# A minibinder against LolB

The target was the lipoprotein insertase outer membrane protein LolB from an unclassified Mesosutterella.

Target sequence: MKRRFFLAAAFASLLAGCSALRPPDGERVQRQIEGRFSISVESGGDSRSDRGSFAWTEAEGWQRLDIGHPLAGTLMRLTIYPGRAVFEDGGGKKLEGRSAQALMAEYLGFDFPIAAFRSLLEANAATADSLELQGWDVSVVQRTSQGLPQLVRLRKEPSGGSPLIRATLFIDSRHGYAR

Starting binder sequence: MSYRELYELLKEAEKNGGNYLEVVEKFFEKYGVNSEEFAKLAELLEQVAKENKEEFPDELLILLEPAIEKYDNQ

The predicted pose of the binder on its target:
């Protein structure tokens, strides 16, 4: 019984994947960044850490950040349109708002500069290896042969009751970027 | 030297609450660090382990996975 339902679920996943690749207006995926990450969040005597994968997709008219986990599948999806954003988690919770950054912060409990960080990941070798982005200390530890960030460490110091947050990103691949 | 061996030693330390800084230090002491790439990775792994004395940092695994993929399969 359950084994047959798993196969049906796999087929449903394939159909959902096809729908994700056909945006309205005939839009196509233009660029994508994929990688893996670790994150630790420390507040008071409590500490929590996790690791997973991410995909940042850019198409004409929208962007999307997908966060996955090997054991739990897709944990969250943030779709960004001009003037609005839609957040979804793996349990079917859905939130809408005008700002992707604010919507993500409301869900996560801390602020993350999505647009600024995306721009950093697209920056060439002229970008400094150490910088600050909206209260985040950013260190580009490794770069690709083309000078793009490949291993990035992030740190946000506690402020006003916010936790200490540390993250490390390794960029596995970029698609749609110049070679 | 094998980054997979180090990865598995670190996974064991995570499971058993072992001293992952000691694991990193002893591994590179035993096998040496004879390339610039190995030296940079060793320094970063030691830094991460020293920064995280209370709980096993998942960052150690994120750093090793690409190295395993690039070097141990070659």
């Amino acid at each position: 019984m359950k084994r047959r339902f798993f196969l049906a679920a796999a087929f449903a996943s394939l159909l959902a994947g096809c729908s994700a690749l056909r945006p309205p207006d005939g839009e196509r995926v233009q660029r994508q960044i994929e990688g893996r990450f670790s994150i630790s969040v420390e507040s008071g005597g409590d500490s929590r850490s996790d690791r997973g994968s991410f995909a940042w997709t850019e198409a004409e008219g929208w962007q999307r950040l997908d966060i996955g986990h090997p054991l739990a599948g897709t944990l969250m999806r943030l779709t960004i349109y001009p003037g609005r954003a839609v957040f979804e988690d793996g349990g079917g919770k859905k939130l809408e708002g005008r700002s992707a950054q604010a919507l993500m912060a409301e869900y996560l409990g801390f602020d993350f500069p999505i647009a600024a960080f995306r721009s950093l990941l697209e920056a060439n070798a002229a970008t400094a290896d150490s910088l600050e982005l909206q209260g985040w200390d950013v260190s580009v530890v490794q770069r690709t042969s083309q000078g793009l960030p490949q291993l990035v460490r992030l740190r946000k110091e506690p402020s006003g009751g916010s936790p200490l947050i540390r993250a490390t990103l390794f960029i596995d691949s970029r698609h749609g970027y110049a070679r | 030297m094998s980054y997979r061996e180090l990865y598995e030693l670190l996974k064991e330390a995570e499971k058993n609450g072992g001293n992952y800084l000691e694991v990193v230090e002893k591994f590179f002491e035993k096998y040496g660090v004879n390339s610039e790439e190995f030296a940079k990775l060793a320094e970063l792994l030691e830094q991460v382990a020293k920064e995280n004395k209370e709980e096993f940092p998942d960052e150690l695994l994120i750093l090793l996975e690409p190295a395993i993929e690039k070097y141990d399969n070659q």

All structures and binding outcomes here were computed, not measured.

## Helices 3 and 4 against the LolB strands

The way I see it, the first mutant, Q47→S + F56→D, was a large predicted loss for binding, so the starting design remained the reference. Binder Q47, on helix 3, had only grazed target R153, and F56, on helix 4, had no lasting partner. The mutant could not be placed reliably, and those sparse contacts do not explain why.

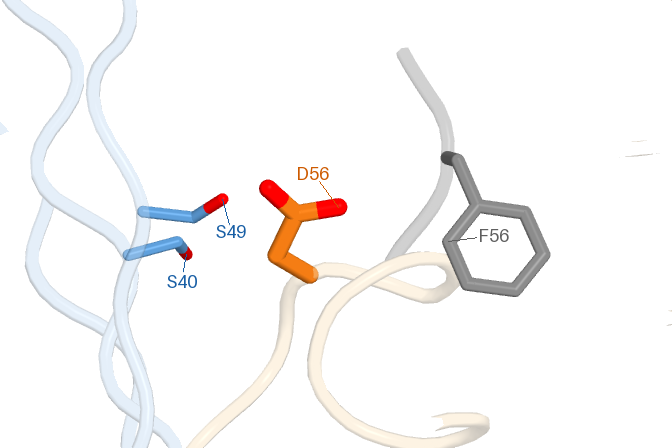
F56→D overlaid on the reference pose near target S40 and S49, with the old side chain gray, the new one orange and target residues blue. Throughout, dashed lines are the polar contacts of just the one model drawn; only those that persist from model to model count as bonds in the text.

Assessed against LolB, I62→F + E65→R was predicted to bind far less strongly than the reference. On helix 4, I62 had nestled against target R36, F37, S38 and R51, while E65 formed salt bridges to both arginines. No dependable pose emerged. I suspect crowding by the ring, repulsion of the new arginine, or both.

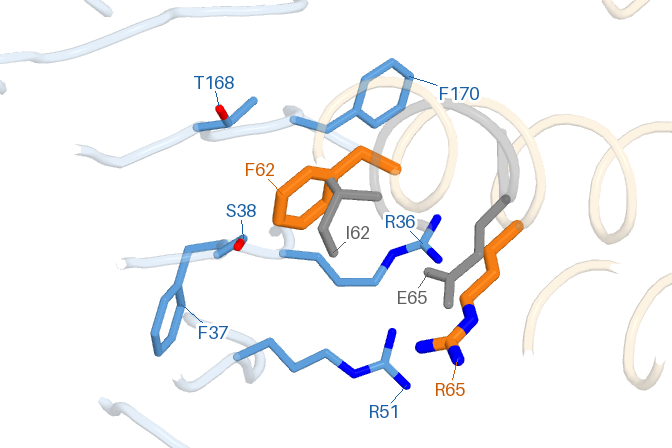
I62→F + E65→R with target R36, F37, S38 and R51.

With V48→I + E51→I, binding was expected to fall sharply. V48, on helix 3, had brushed target R153, and the loop residue E51 had formed a salt bridge with it. Isoleucine cannot replace that charge pair, but with two changes and no reliable pose, I cannot call the bridge essential.

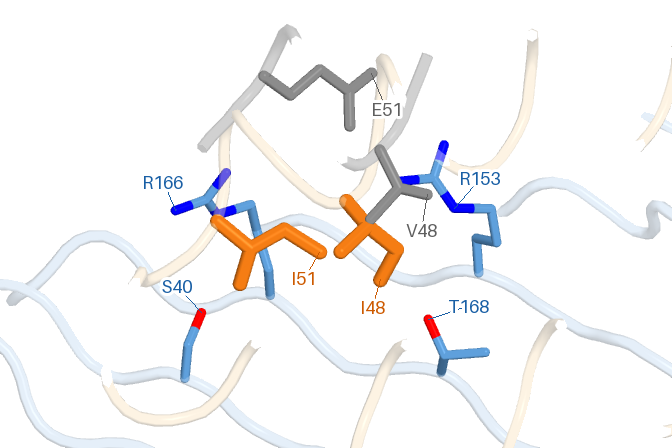
V48→I + E51→I overlaid on the reference pose near target R153 and R166.

The binder with E59→A + E65→W was a much weaker predicted hit than the reference. E59, on helix 4, had paired with target R153 and both hydrogen-bonded to and rested on target T168. The mutant's position was uncertain, plausibly because it had lost two carboxylates facing an arginine-rich surface.

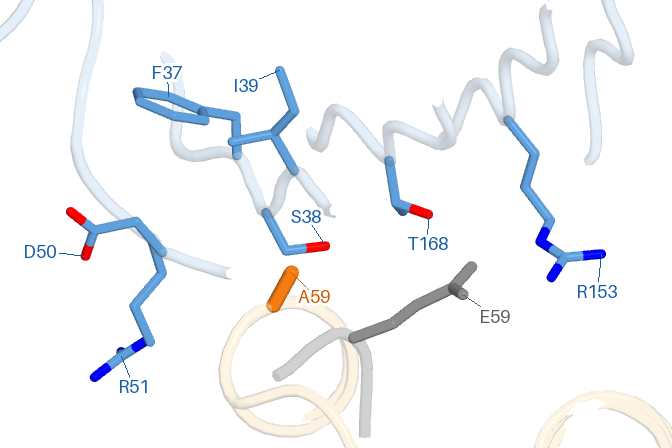
E59→A overlaid on the reference pose, with target R153 and T168.

I read L63→R + P66→I as a heavy loss for modelled binding. These helix 4 residues had supplied nonpolar packing, L63 against target L151 and P66 against target R36 and F170. Arginine would put charge against a leucine, and isoleucine would alter both bulk and backbone preference, though no trustworthy pose showed either effect.

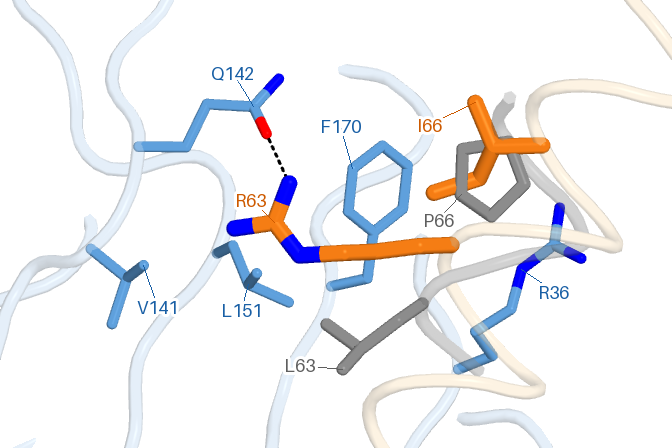
L63→R + P66→I with target R36, L151 and F170.

For L44→Y + D58→E + E65→D, computed binding was far weaker than the reference's. L44, on helix 3, had lightly touched target V141, L151 and R153. D58, on helix 4, had hydrogen-bonded to target S49 and leaned on target R51. Both acidic positions kept their charge, yet no clear pose survived, suggesting that carboxylate reach matters or that tyrosine was too large.

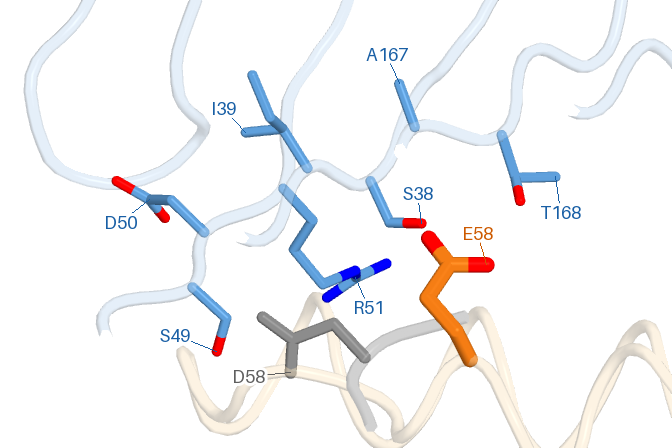
D58→E overlaid on the reference pose near target S49, D50 and R51.

## The connecting loop and its neighbouring helices

Once N52→R + E65→V was introduced, binding was expected to drop steeply. The loop residue N52 had hydrogen-bonded to target R166, where an arginine would meet a like charge. Valine, meanwhile, could not keep E65's salt bridges. Either might explain why the mutant found no convincing placement.

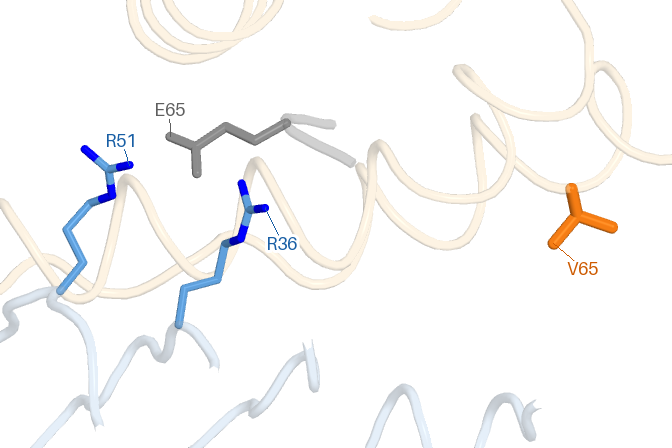
E65→V overlaid on the reference pose near target R36 and R51.

The binder carrying E51→K + I62→F came out as a far weaker hit in the prediction. Lysine reversed the charge that had paired with target R153, and phenylalanine again replaced the isoleucine lying against target F37 and S38. The pose was unresolved. Both mutants containing F62 fared badly, but each also reversed a charge, so the ring alone cannot be blamed.

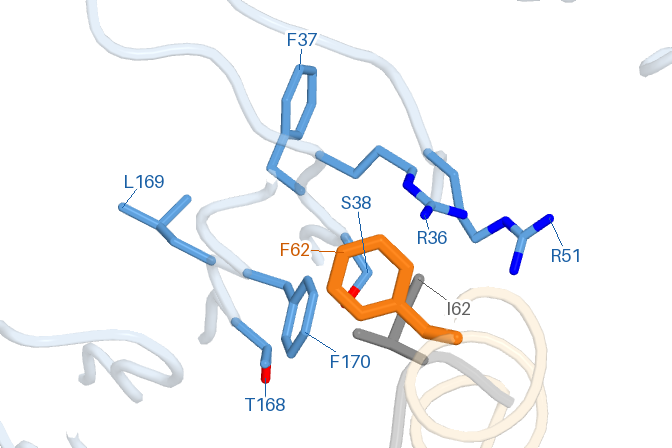
I62→F with target R36, F37, S38 and R51.

To my eye, L44→Y + Q47→N + F56→M was a major predicted setback. Binder L44 and Q47 had made only glancing contacts around target R153, and F56 had made no steady ones, so the contacts say little about why the pose became unreliable. Tyrosine at 44 had now appeared in two poor mutants, though never alone.

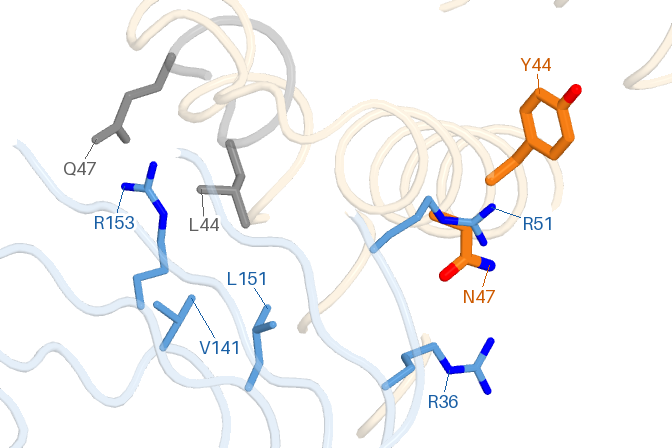
L44→Y + Q47→N overlaid on the reference pose, with target V141, L151 and R153.

## Along helix 4

When E55→W + E65→Y was assessed, it was predicted to bind much less strongly than the reference. E55, early in helix 4, had just reached target S47, whereas E65 had engaged target R36 and R51. No credible pose remained. Aromatic rings can stack on arginine, but here they apparently did not make up for the lost acids.

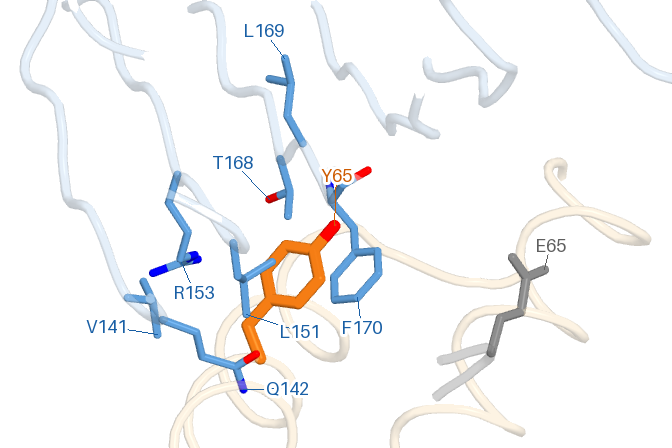
E65→Y overlaid on the reference pose, with target L151, R153 and F170.

With E59→W + L63→D in place, binding was expected to decrease greatly. Tryptophan removed the carboxylate that had served target R153 and T168, while aspartate put a charge where leucine had met target L151. The mutant had no settled position. I infer that an acid is not welcome everywhere on this basic face, since burying one against a nonpolar patch is costly.

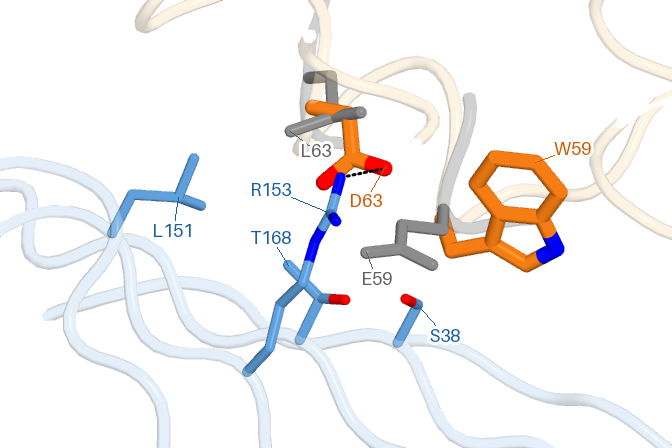
E59→W + L63→D with target L151, R153 and T168.

The binder with E46→K + F56→D + P57→G was a stronger predicted hit and became the reference. Where F56 had lacked a steady partner, D56 hydrogen-bonded to and packed against target S49. Neither position 46, on helix 3, nor position 57 held a steady contact before or after. Nearby, binder D58 gained packing against target S49 and D50 and a salt bridge to target R51.

Perhaps replacing proline with glycine let the start of helix 4 settle against the strand. F56→D had also been in the first mutant, so its value probably depended on the accompanying mutations, and none of the three can take sole credit.

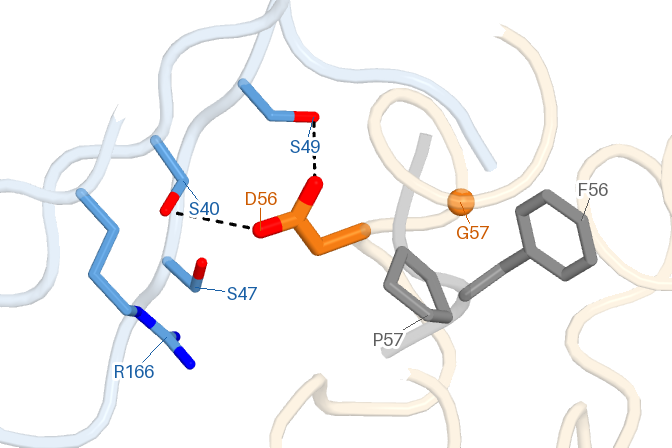
F56→D + P57→G with target S40, S47, S49 and R166.

As I see it, E55→D + E59→A + I62→D was a large predicted loss against this new reference. It shortened a side chain that had skimmed target S47, removed the bridge to target R153, and put a charge into I62's packing site. No firm pose resulted. The last two changes seem the likelier causes, since they disturbed more substantial contacts.

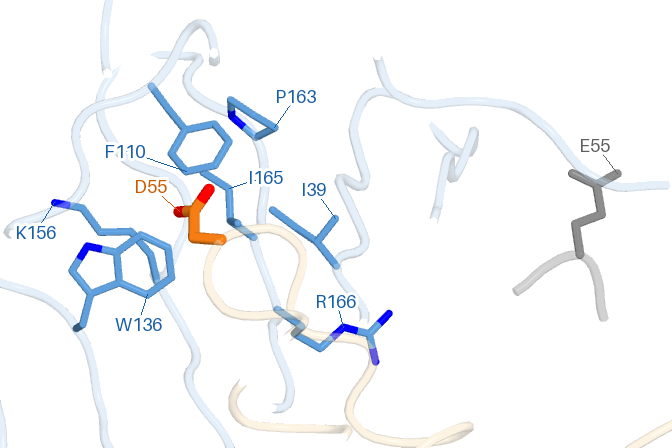
E55→D overlaid on the reference pose, with target K156, I165 and R166.

## The rim and centre of the interface

Assessed for binding to LolB, F38→E + L61→M was predicted to hold more strongly than the reference, and both mutations were carried forward. Binder position 38, on helix 3, had no persistent target contact with either side chain. On helix 4, M61 lay against target R51 as L61 had, while E65 lost its packing against target R36. Flexible methionine might fit the arginine better, or extra negative charge might suit this basic face, but the contacts do not explain the gain.

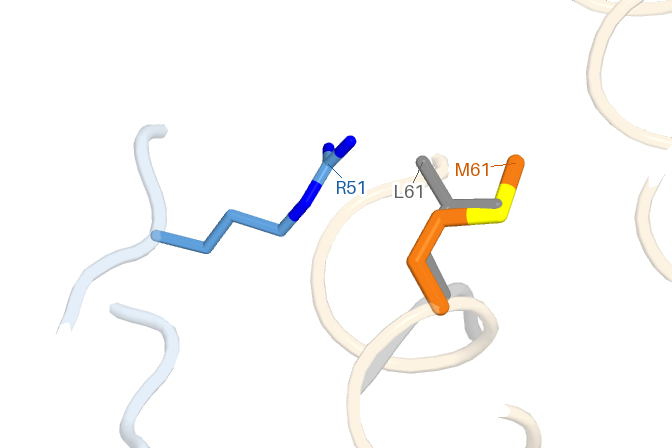
L61→M beside target R51.

Once N34→D + Q47→S was added, binding was expected to increase, and this mutant became the reference. Loop position 34 still had no steady partner, and serine at binder position 47 gave up glutamine's faint touch on target R153. The pose shifted. Binder E55 now packed against target S40 and hydrogen-bonded to target S47, although it also approached the like charge of target E42.

In exchange, L44 lost its packing against target V141, E51 its bridge to target R153, and D56 a hydrogen bond to target S40. The E51 bridge therefore appeared dispensable in this pose. Both mutations from the first mutant were now present in an improved design, which suggests a strong dependence on the surrounding sequence.

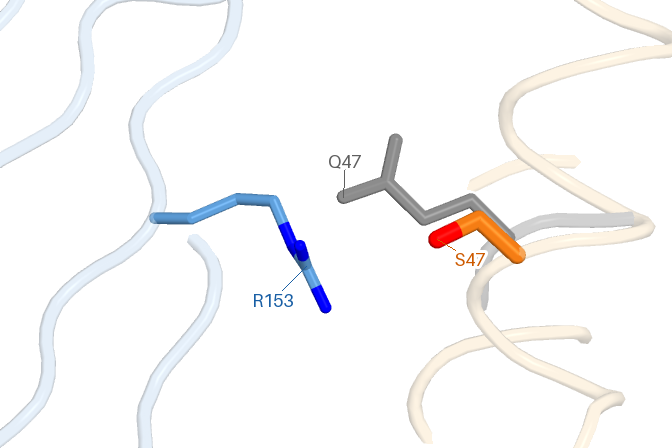
Q47→S beside target R153.

The binder with E59→Q + I62→V + P66→K was a far weaker predicted hit, and the reference stood. Glutamine could not keep E59's salt bridge to target R153, valine trimmed the side chain lying against target F37, S38 and R51, and lysine brought positive charge to the site beside target R36 and F170. Without a reliable pose, I would regard all three as possible causes.

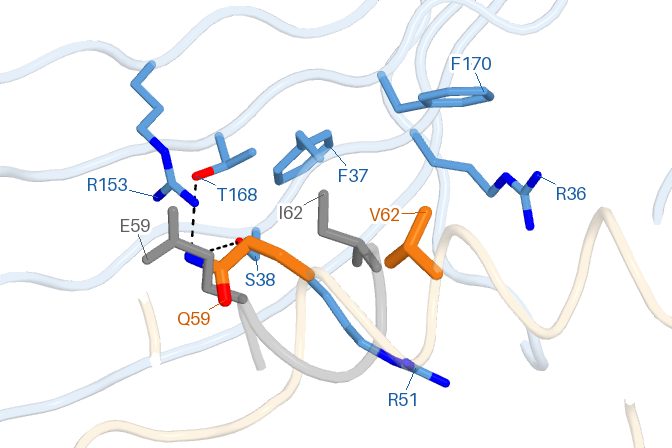
E59→Q + I62→V with target F37, S38, R51, R153 and T168.

## What LolB wants from a binder

The best design carried N34→D + F38→E + E46→K + Q47→S + F56→D + P57→G + L61→M. It was predicted to bind far better than the start, with a confidently modelled interface.

Final binder sequence: MSYRELYELLKEAEKNGGNYLEVVEKFFEKYGVDSEEEAKLAELLKSVAKENKEEDGDELMILLEPAIEKYDNQ

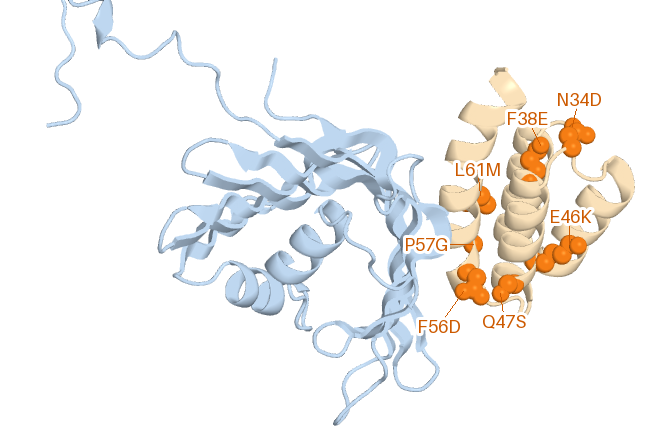
The final complex, with the target pale blue, the binder pale orange and side chains that differ from the start as orange spheres.

The predictions favor an acidic helix 4 laid across LolB's arginine-rich strands. In the final model, binder E55 and D56 paired with target R166, D58 with target R51, E59 with target R153, and E65 and E69 with target R36. Hydrogen bonds accompanied these bridges: E55 to target S47, D58 to target S49 and the D50 backbone, and E59 to target T168. Like charges were tolerated near either end, with E55 close to target E42 and E69 close to target D172.

Between the acids, the predictions favor nonpolar side chains of moderate size. Binder I62 sat against target F37, S38 and R51, M61 against target R51, L63 against target L151, and P66 against target R36 and F170. From helix 3, L44 rested on target R153.

They argue against replacing the glutamates at binder positions 59 and 65, putting charge at 62, 63 or 66, or placing aromatic rings at 44 and 62, although these changes were only tested in combinations. Every predicted gain kept those central residues and came from changes at the start of helix 4, along the rim or away from the interface.